Biochemist: The target is a peptidase inhibitor family I36 protein from Actinomycetes.

Target sequence: MTSRLRSALLAVGMSVTAALTPAGVAHADRASTAGAIGSCPSGYLCLYTGTDFAGDQFTVTSLVPNGTCVSLVDHGWGDRAHSAVNTHNSGAAMFMNDGCLGGPYQVPANSSLASFGGFTPRSVWVPRAW

Starting nanobody, numbered sequentially: QVQLVESGGGLVQAGGSLRLSCAASGRTFSIIYMGWFRQAPGKERDIVAAIHWSDGKTYYADSVKGRFTISRDNAKNTVYLQMNSLKPEDTAVYYCNALDYDPSKGPKPSSWGQGTQVTVSS

Here is the predicted structure of the unmutated complex.
Amino acid sequence: MTSRLRSALLAVGMSVTAALTPAGVAHADRASTAGAIGSCPSGYLCLYTGTDFAGDQFTVTSLVPNGTCVSLVDHGWGDRAHSAVNTHNSGAAMFMNDGCLGGPYQVPANSSLASFGGFTPRSVWVPRAW
Amino acid sequence: QVQLVESGGGLVQAGGSLRLSCAASGRTFSIIYMGWFRQAPGKERDIVAAIHWSDGKTYYADSVKGRFTISRDNAKNTVYLQMNSLKPEDTAVYYCNALDYDPSKGPKPSSWGQGTQVTVSS
């Protein structure tokens, strides 16, 4: 319990992601999880490779006040997600194309989508966590 | 609700040019992008070009790259589509659409308007 919290919370994802993202600063992190909806940190959009929140997890939030578009393709997550949890108090959205084009496929505030049907996103728009 | 008005369509010979305009009015929060779509008879509506409002990044469909240019006027919430070297296959009804970010509800697309007809004769 305690060692995982220390590993998960510190610096690594924020520093590396921010240094590599030129516009619309975002924090993104990858984890392997199995069917764990409660693993989505507060103030994040969480994407899962399987339906019903199964498989690998990608978490993302905006570090800038007005929200930002985040390329899933640039993070190796293009066309991989099939379920989502949004723990923001504001809506997020997924898009068929990179650059937040070809949508939106909405993920409402404080909601989850267990399945997207045939849709797979290549980018997302995420609000700021706070 | 945001309201969009398309204009500038018409009949033009192949190789000619047209400039389309799309003005947004009504209540907006923060435009994410504005873009142009087109629908030819018997076909689905396809994206033609789009421009992100915050950073000016553009997208073009492969069939129009090098011939069409999208631009914007932030003060008027207006986008333009300069269409050069027009071909008969560019014949379609052209629509604009906007994606607006509402902090309480998330990204919301505008309603589709009537569009503006572009006809390119050979």

All structures and outcomes here are computed predictions, with no binding measurements behind them.

What do the binder changes H52->T and K108->T do?

Structural biologist: H52, in CDR2, lies against target C69 and G99 and hydrogen-bonds to the G99 backbone; K108, in CDR3, grazes target Q106. The prediction is essentially unchanged, so the start remains the incumbent, the best so far. T108 still grazes Q106, while T52 loses steady contact, suggesting the histidine's contacts are dispensable here.

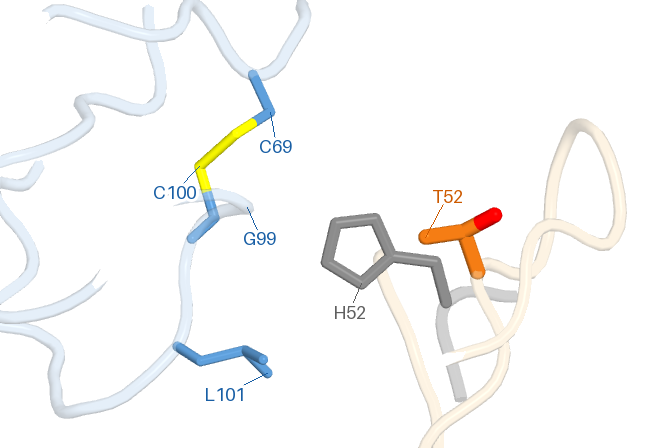
H52->T near target C69, G99, C100 and L101, with the old side chain gray, the new orange and the target blue. Throughout, dashed lines are the polar contacts of just the one model drawn; a bond that most other predictions lack is treated as absent in the text.

Biochemist: And Y59->F with K105->Y?

Structural biologist: Y59, in CDR2, rests on target L101; K105, in CDR3, brushes target Q106. The design comes out about level. F59 loses steady contact while Y105 settles against Q106, so the effects may cancel.

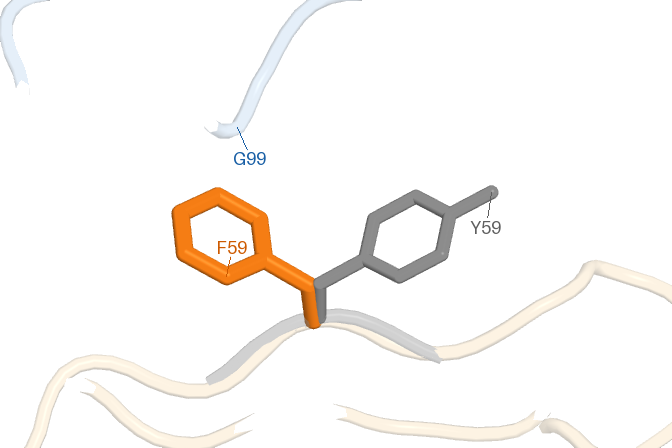
Y59->F near target G99, with the old binder overlaid on the new pose.

Biochemist: What about the CDR3 prolines, P103->A and P107->I?

Structural biologist: P103 makes a backbone hydrogen bond to target S90. P107 sits on target A93 and W125, with a backbone hydrogen bond to Q106. Replacing both gives a predicted loss, with no reliable pose. Proline restricts the backbone, so these rings may hold the loop in shape.

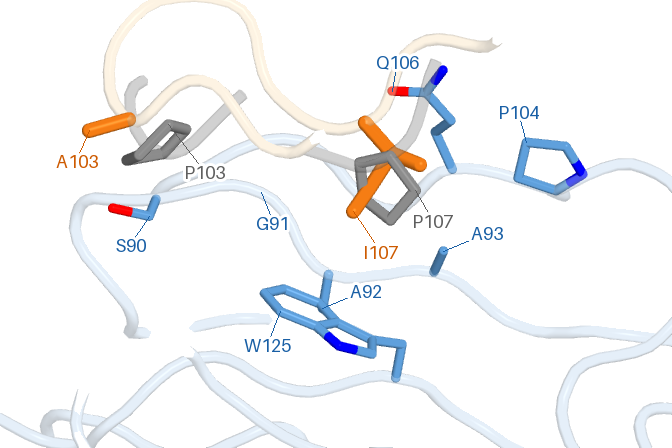
P103->A and P107->I near target S90, A93, Q106 and W125.

Biochemist: H52->Q with G106->N?

Structural biologist: H52 contacts target C69 and G99, and G106, in CDR3, skims target G91 and Q106. The predicted loss is large, and the pose becomes uncertain. Since position 52 tolerated threonine, suspicion falls on replacing the glycine, which can adopt turns other residues resist.

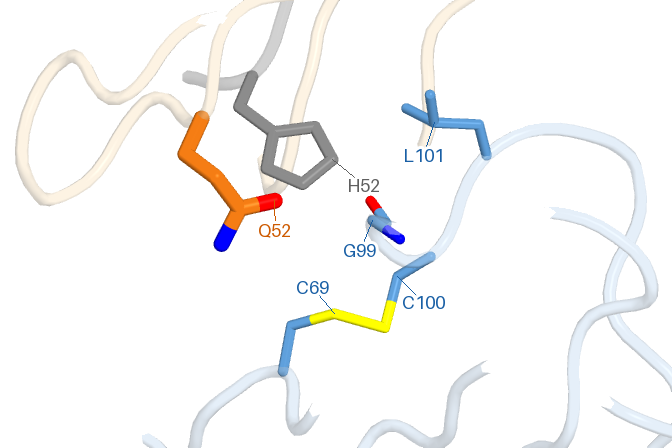
H52->Q near target C69, G99, C100 and L101.

Biochemist: Suppose Y59->K accompanies P107->I.

Structural biologist: Those residues cover target L101 and the A93/W125 patch, respectively. A large predicted loss follows, without a dependable pose. Charge beside leucine and a disturbed loop could both contribute.

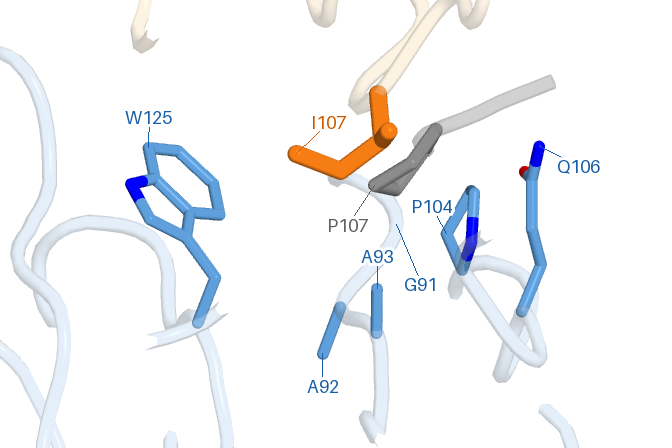
P107->I near target A92, A93, Q106 and W125.

Biochemist: How about K105->R and K108->T?

Structural biologist: Both lysines only graze target Q106. This is a predicted gain and becomes the incumbent. R105 brushes target G91 and Q106, and T108 brushes Q106; such faint contacts don't explain the result.

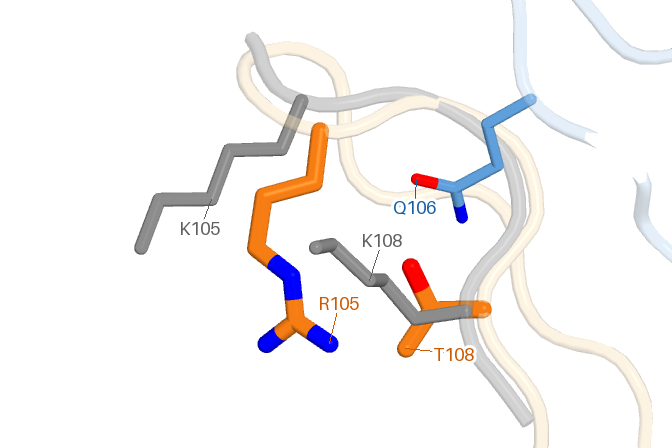
K105->R and K108->T near target Q106.

Biochemist: From there, Y59->F and P107->R?

Structural biologist: Y59 now rests on target G99 and L101; P107 covers target A92, A93 and W125 and bonds to Q106. The pair brings a predicted loss. F59 keeps L101, but R107 has no steady contact. The pose shifts, bringing binder Y33 and F37 to target G102 and parting binder P109 from target P104. Arginine probably suits proline's nonpolar seat poorly.

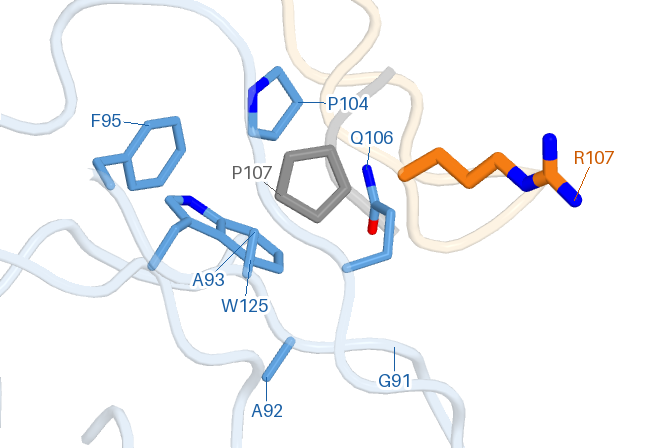
P107->R near target A92, A93, F95, Q106 and W125.

Biochemist: What happens with Y59->E and Y101->K?

Structural biologist: Y59 touches target G99 and L101, and Y101, in CDR3, leans on target W125. The result is a large predicted loss with no trustworthy pose. Both changes put charge where rings met nonpolar surface, a plausible cause.

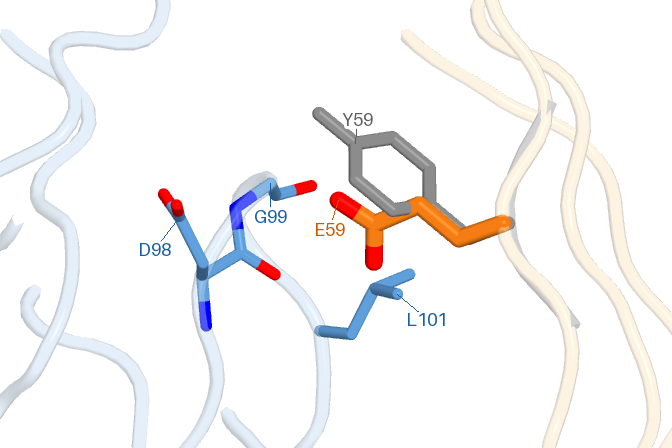
Y59->E near target D98, G99 and L101, with the variant overlaid on the earlier pose.

Biochemist: And Y33->I with H52->Y?

Structural biologist: Y33, in CDR1, meets target L101; H52 contacts target C69 and G99. Together they yield a predicted gain, and both are carried forward. I33 reaches C100 as well as L101, while Y52 lets go of C69 but keeps the G99 packing and backbone hydrogen bond. The branched side chain may fit this loop better, though neither change is tested alone.

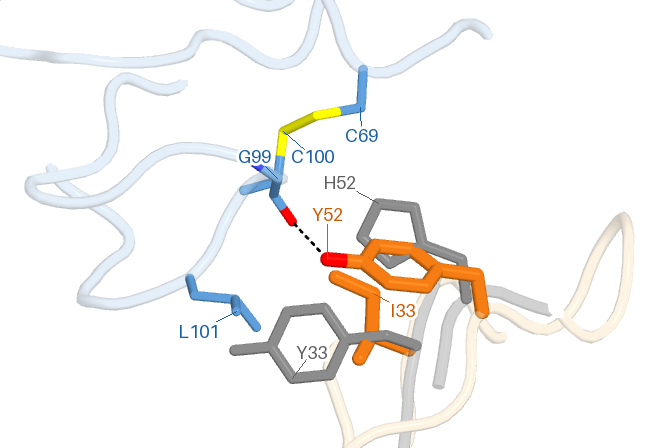
Y33->I and H52->Y near target C69, G99, C100 and L101.

Biochemist: Next, L99->F and R105->G?

Structural biologist: L99, in CDR3, lies on target F95 and P104; R105 skims target G91 and Q106. The prediction hardly moves, and the incumbent stays. F99 contacts F95 and W125, and G105 grazes Q106. In a shifted pose, binder Y52 and Y59 lose their contacts while framework F37 meets target N97, L101 and G102, perhaps an even trade.

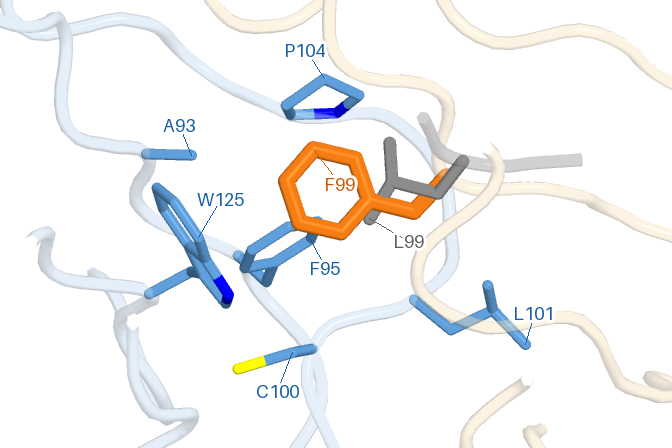
L99->F near target A93, F95, L101, P104 and W125.

Biochemist: What of Y52->F and Y59->L?

Structural biologist: Y52 bonds to the target's G99 backbone, and Y59 rests on target L101. Here the predicted loss is large, leaving no credible pose. Phenylalanine lacks the hydroxyl and leucine the ring. Earlier designs tolerated losing these contacts, however, so that explanation is incomplete.

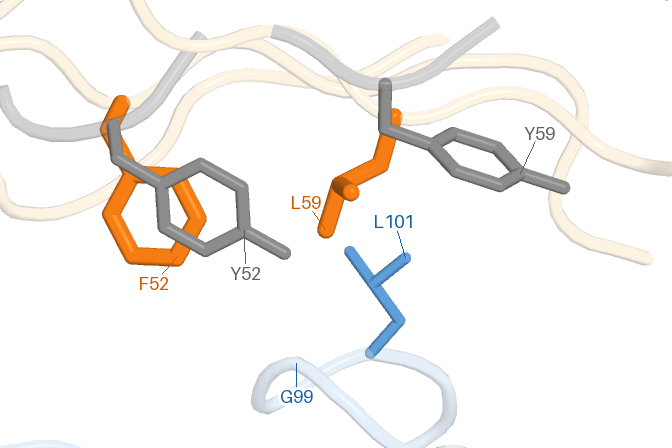
Y52->F and Y59->L near target G99 and L101.

Biochemist: R105->L with T108->I?

Structural biologist: Both old residues lightly touch target Q106, and R105 also G91. It's a predicted loss. The light contacts persist; binder S104 gains a backbone hydrogen bond to G91, while binder P107 leaves target A92. Aliphatic side chains may be unwelcome at this polar edge, but the contacts say little.

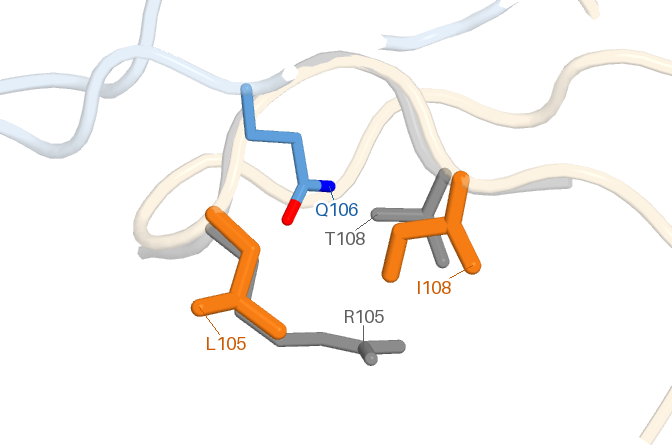
R105->L and T108->I near target Q106.

Biochemist: And R105->L paired with G106->S?

Structural biologist: R105 brushes target G91 and Q106, and G106 just G91. This produces a large predicted loss and no reliable pose. Both designs replacing G106 fare badly, consistent with a turn needing glycine, although L105 may share the blame.

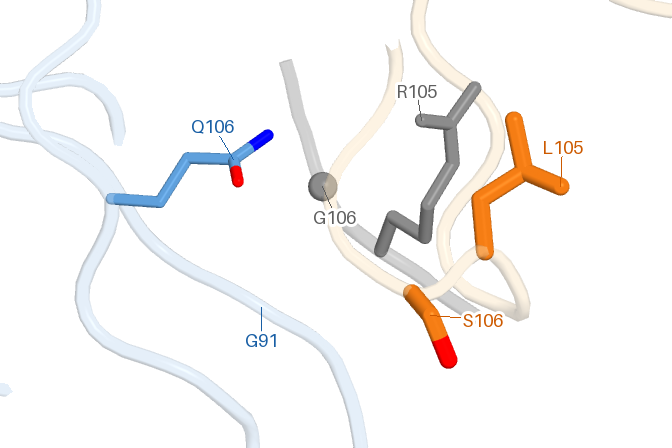
R105->L and G106->S near target G91 and Q106, with the variant overlaid on the earlier pose.

Biochemist: How do I32->V and P107->I fare?

Structural biologist: I32, in CDR1, presses on target W125; P107 covers target A92, A93 and W125 and bonds to Q106. They incur a large predicted loss. V32 scarcely reaches W125, and I107 keeps W125 and the bond but loses both alanines. The pose shifts, adding contacts at target N66 and G102 but separating binder I33 from C100. Looser packing around the tryptophan is a likely cause.

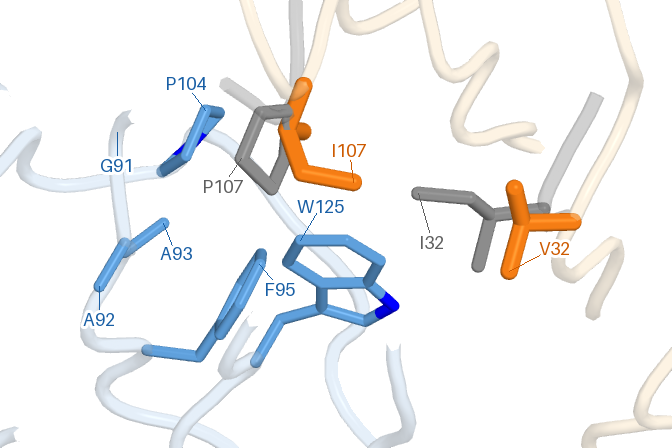
I32->V and P107->I near target A92, A93, F95 and W125.

Biochemist: Consider S30->K and Y101->F.

Structural biologist: S30, in CDR1, has no lasting contact, and Y101 leans on target W125. A predicted loss results. Yet K30 touches and hydrogen-bonds to target N66, and F101 retains W125. The missing hydroxyl might matter, but these contacts don't account for the outcome.

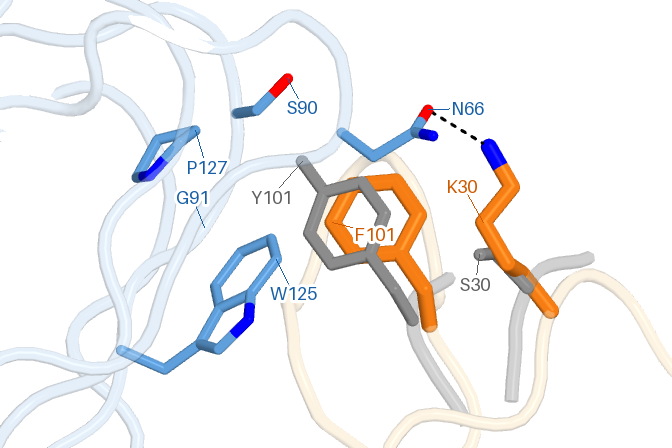
S30->K and Y101->F near target N66, G91 and W125.

Biochemist: Y52->H with L99->R?

Structural biologist: Y52 holds target G99, and L99 lies on target F95 and P104. The predicted loss is large. H52 restores its original contacts. R99 keeps F95 and hydrogen-bonds to the target's C100 and G102 backbones, but both it and binder P109 lose target P104. Those bonds probably cannot repay placing charge in a nonpolar patch, though the reversion may also cost something.

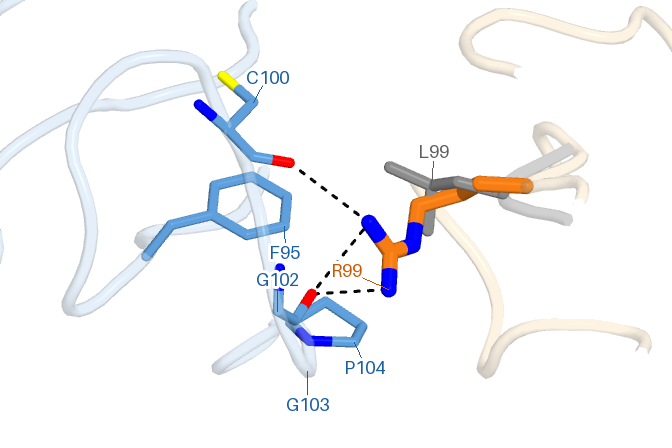
L99->R near target F95, C100, G102 and P104.

Biochemist: What about F29->S and S104->R?

Structural biologist: Neither F29, in CDR1, nor S104, in CDR3, steadily touches the target. The design shows a predicted gain and becomes the incumbent. S29 stays out of contact, while R104 forms a backbone-to-backbone hydrogen bond with target A109. That bond doesn't use the arginine side chain, so any benefit may come through loop positioning, and S29 could contribute too.

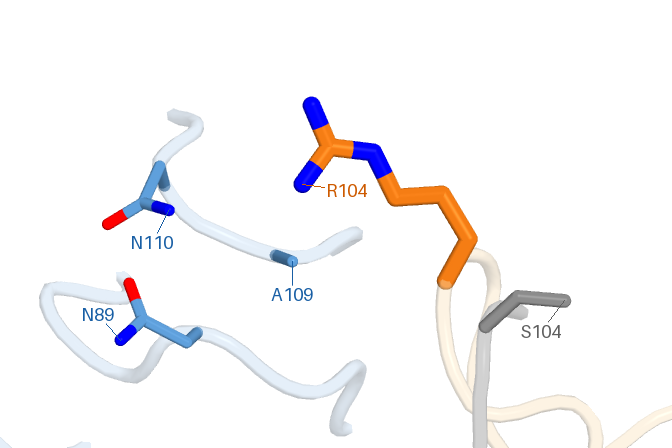
S104->R near target N89, A109 and N110.

Biochemist: Which design is best overall?

Structural biologist: That one, a large predicted gain over the start, with a confidently modelled interface. It carries F29->S, Y33->I, H52->Y, S104->R, K105->R and K108->T.

Final sequence: QVQLVESGGGLVQAGGSLRLSCAASGRTSSIIIMGWFRQAPGKERDIVAAIYWSDGKTYYADSVKGRFTISRDNAKNTVYLQMNSLKPEDTAVYYCNALDYDPRRGPTPSSWGQGTQVTVSS

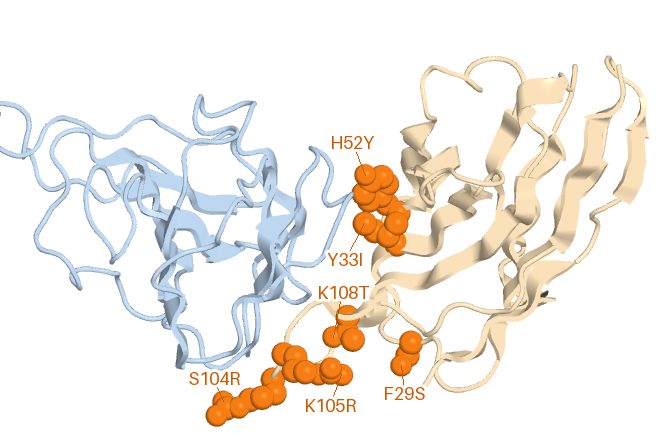
The final complex, with the target pale blue, the binder pale orange and changed side chains as orange spheres.

Biochemist: So what does this target want from a binder?

Structural biologist: The predictions favor nonpolar cover for its strand residues: binder P107 on A92, A93, F95 and W125, I32 and Y101 on W125, and a hydrophobic residue at 99 on F95. Binder L99 and P109 also cover target P104. Along the target's G99 to L101 loop, they favor binder I33 on C100, framework I47 and an aromatic at 59 on L101, and Y52 hydrogen-bonding to G99.

CDR3 supplies the other hydrogen bonds: binder Y101 and P103 to target G91, R104 to A109, and P107 and T108 to Q106. Position 105 is more permissive, though both leucine designs fare worse.

Because the changes come in pairs, individual credit is uncertain. Still, the predictions argue against replacing binder P107 or G106, putting charge at 59, 99 or 101, and trading nonpolar packing for extra hydrogen bonds.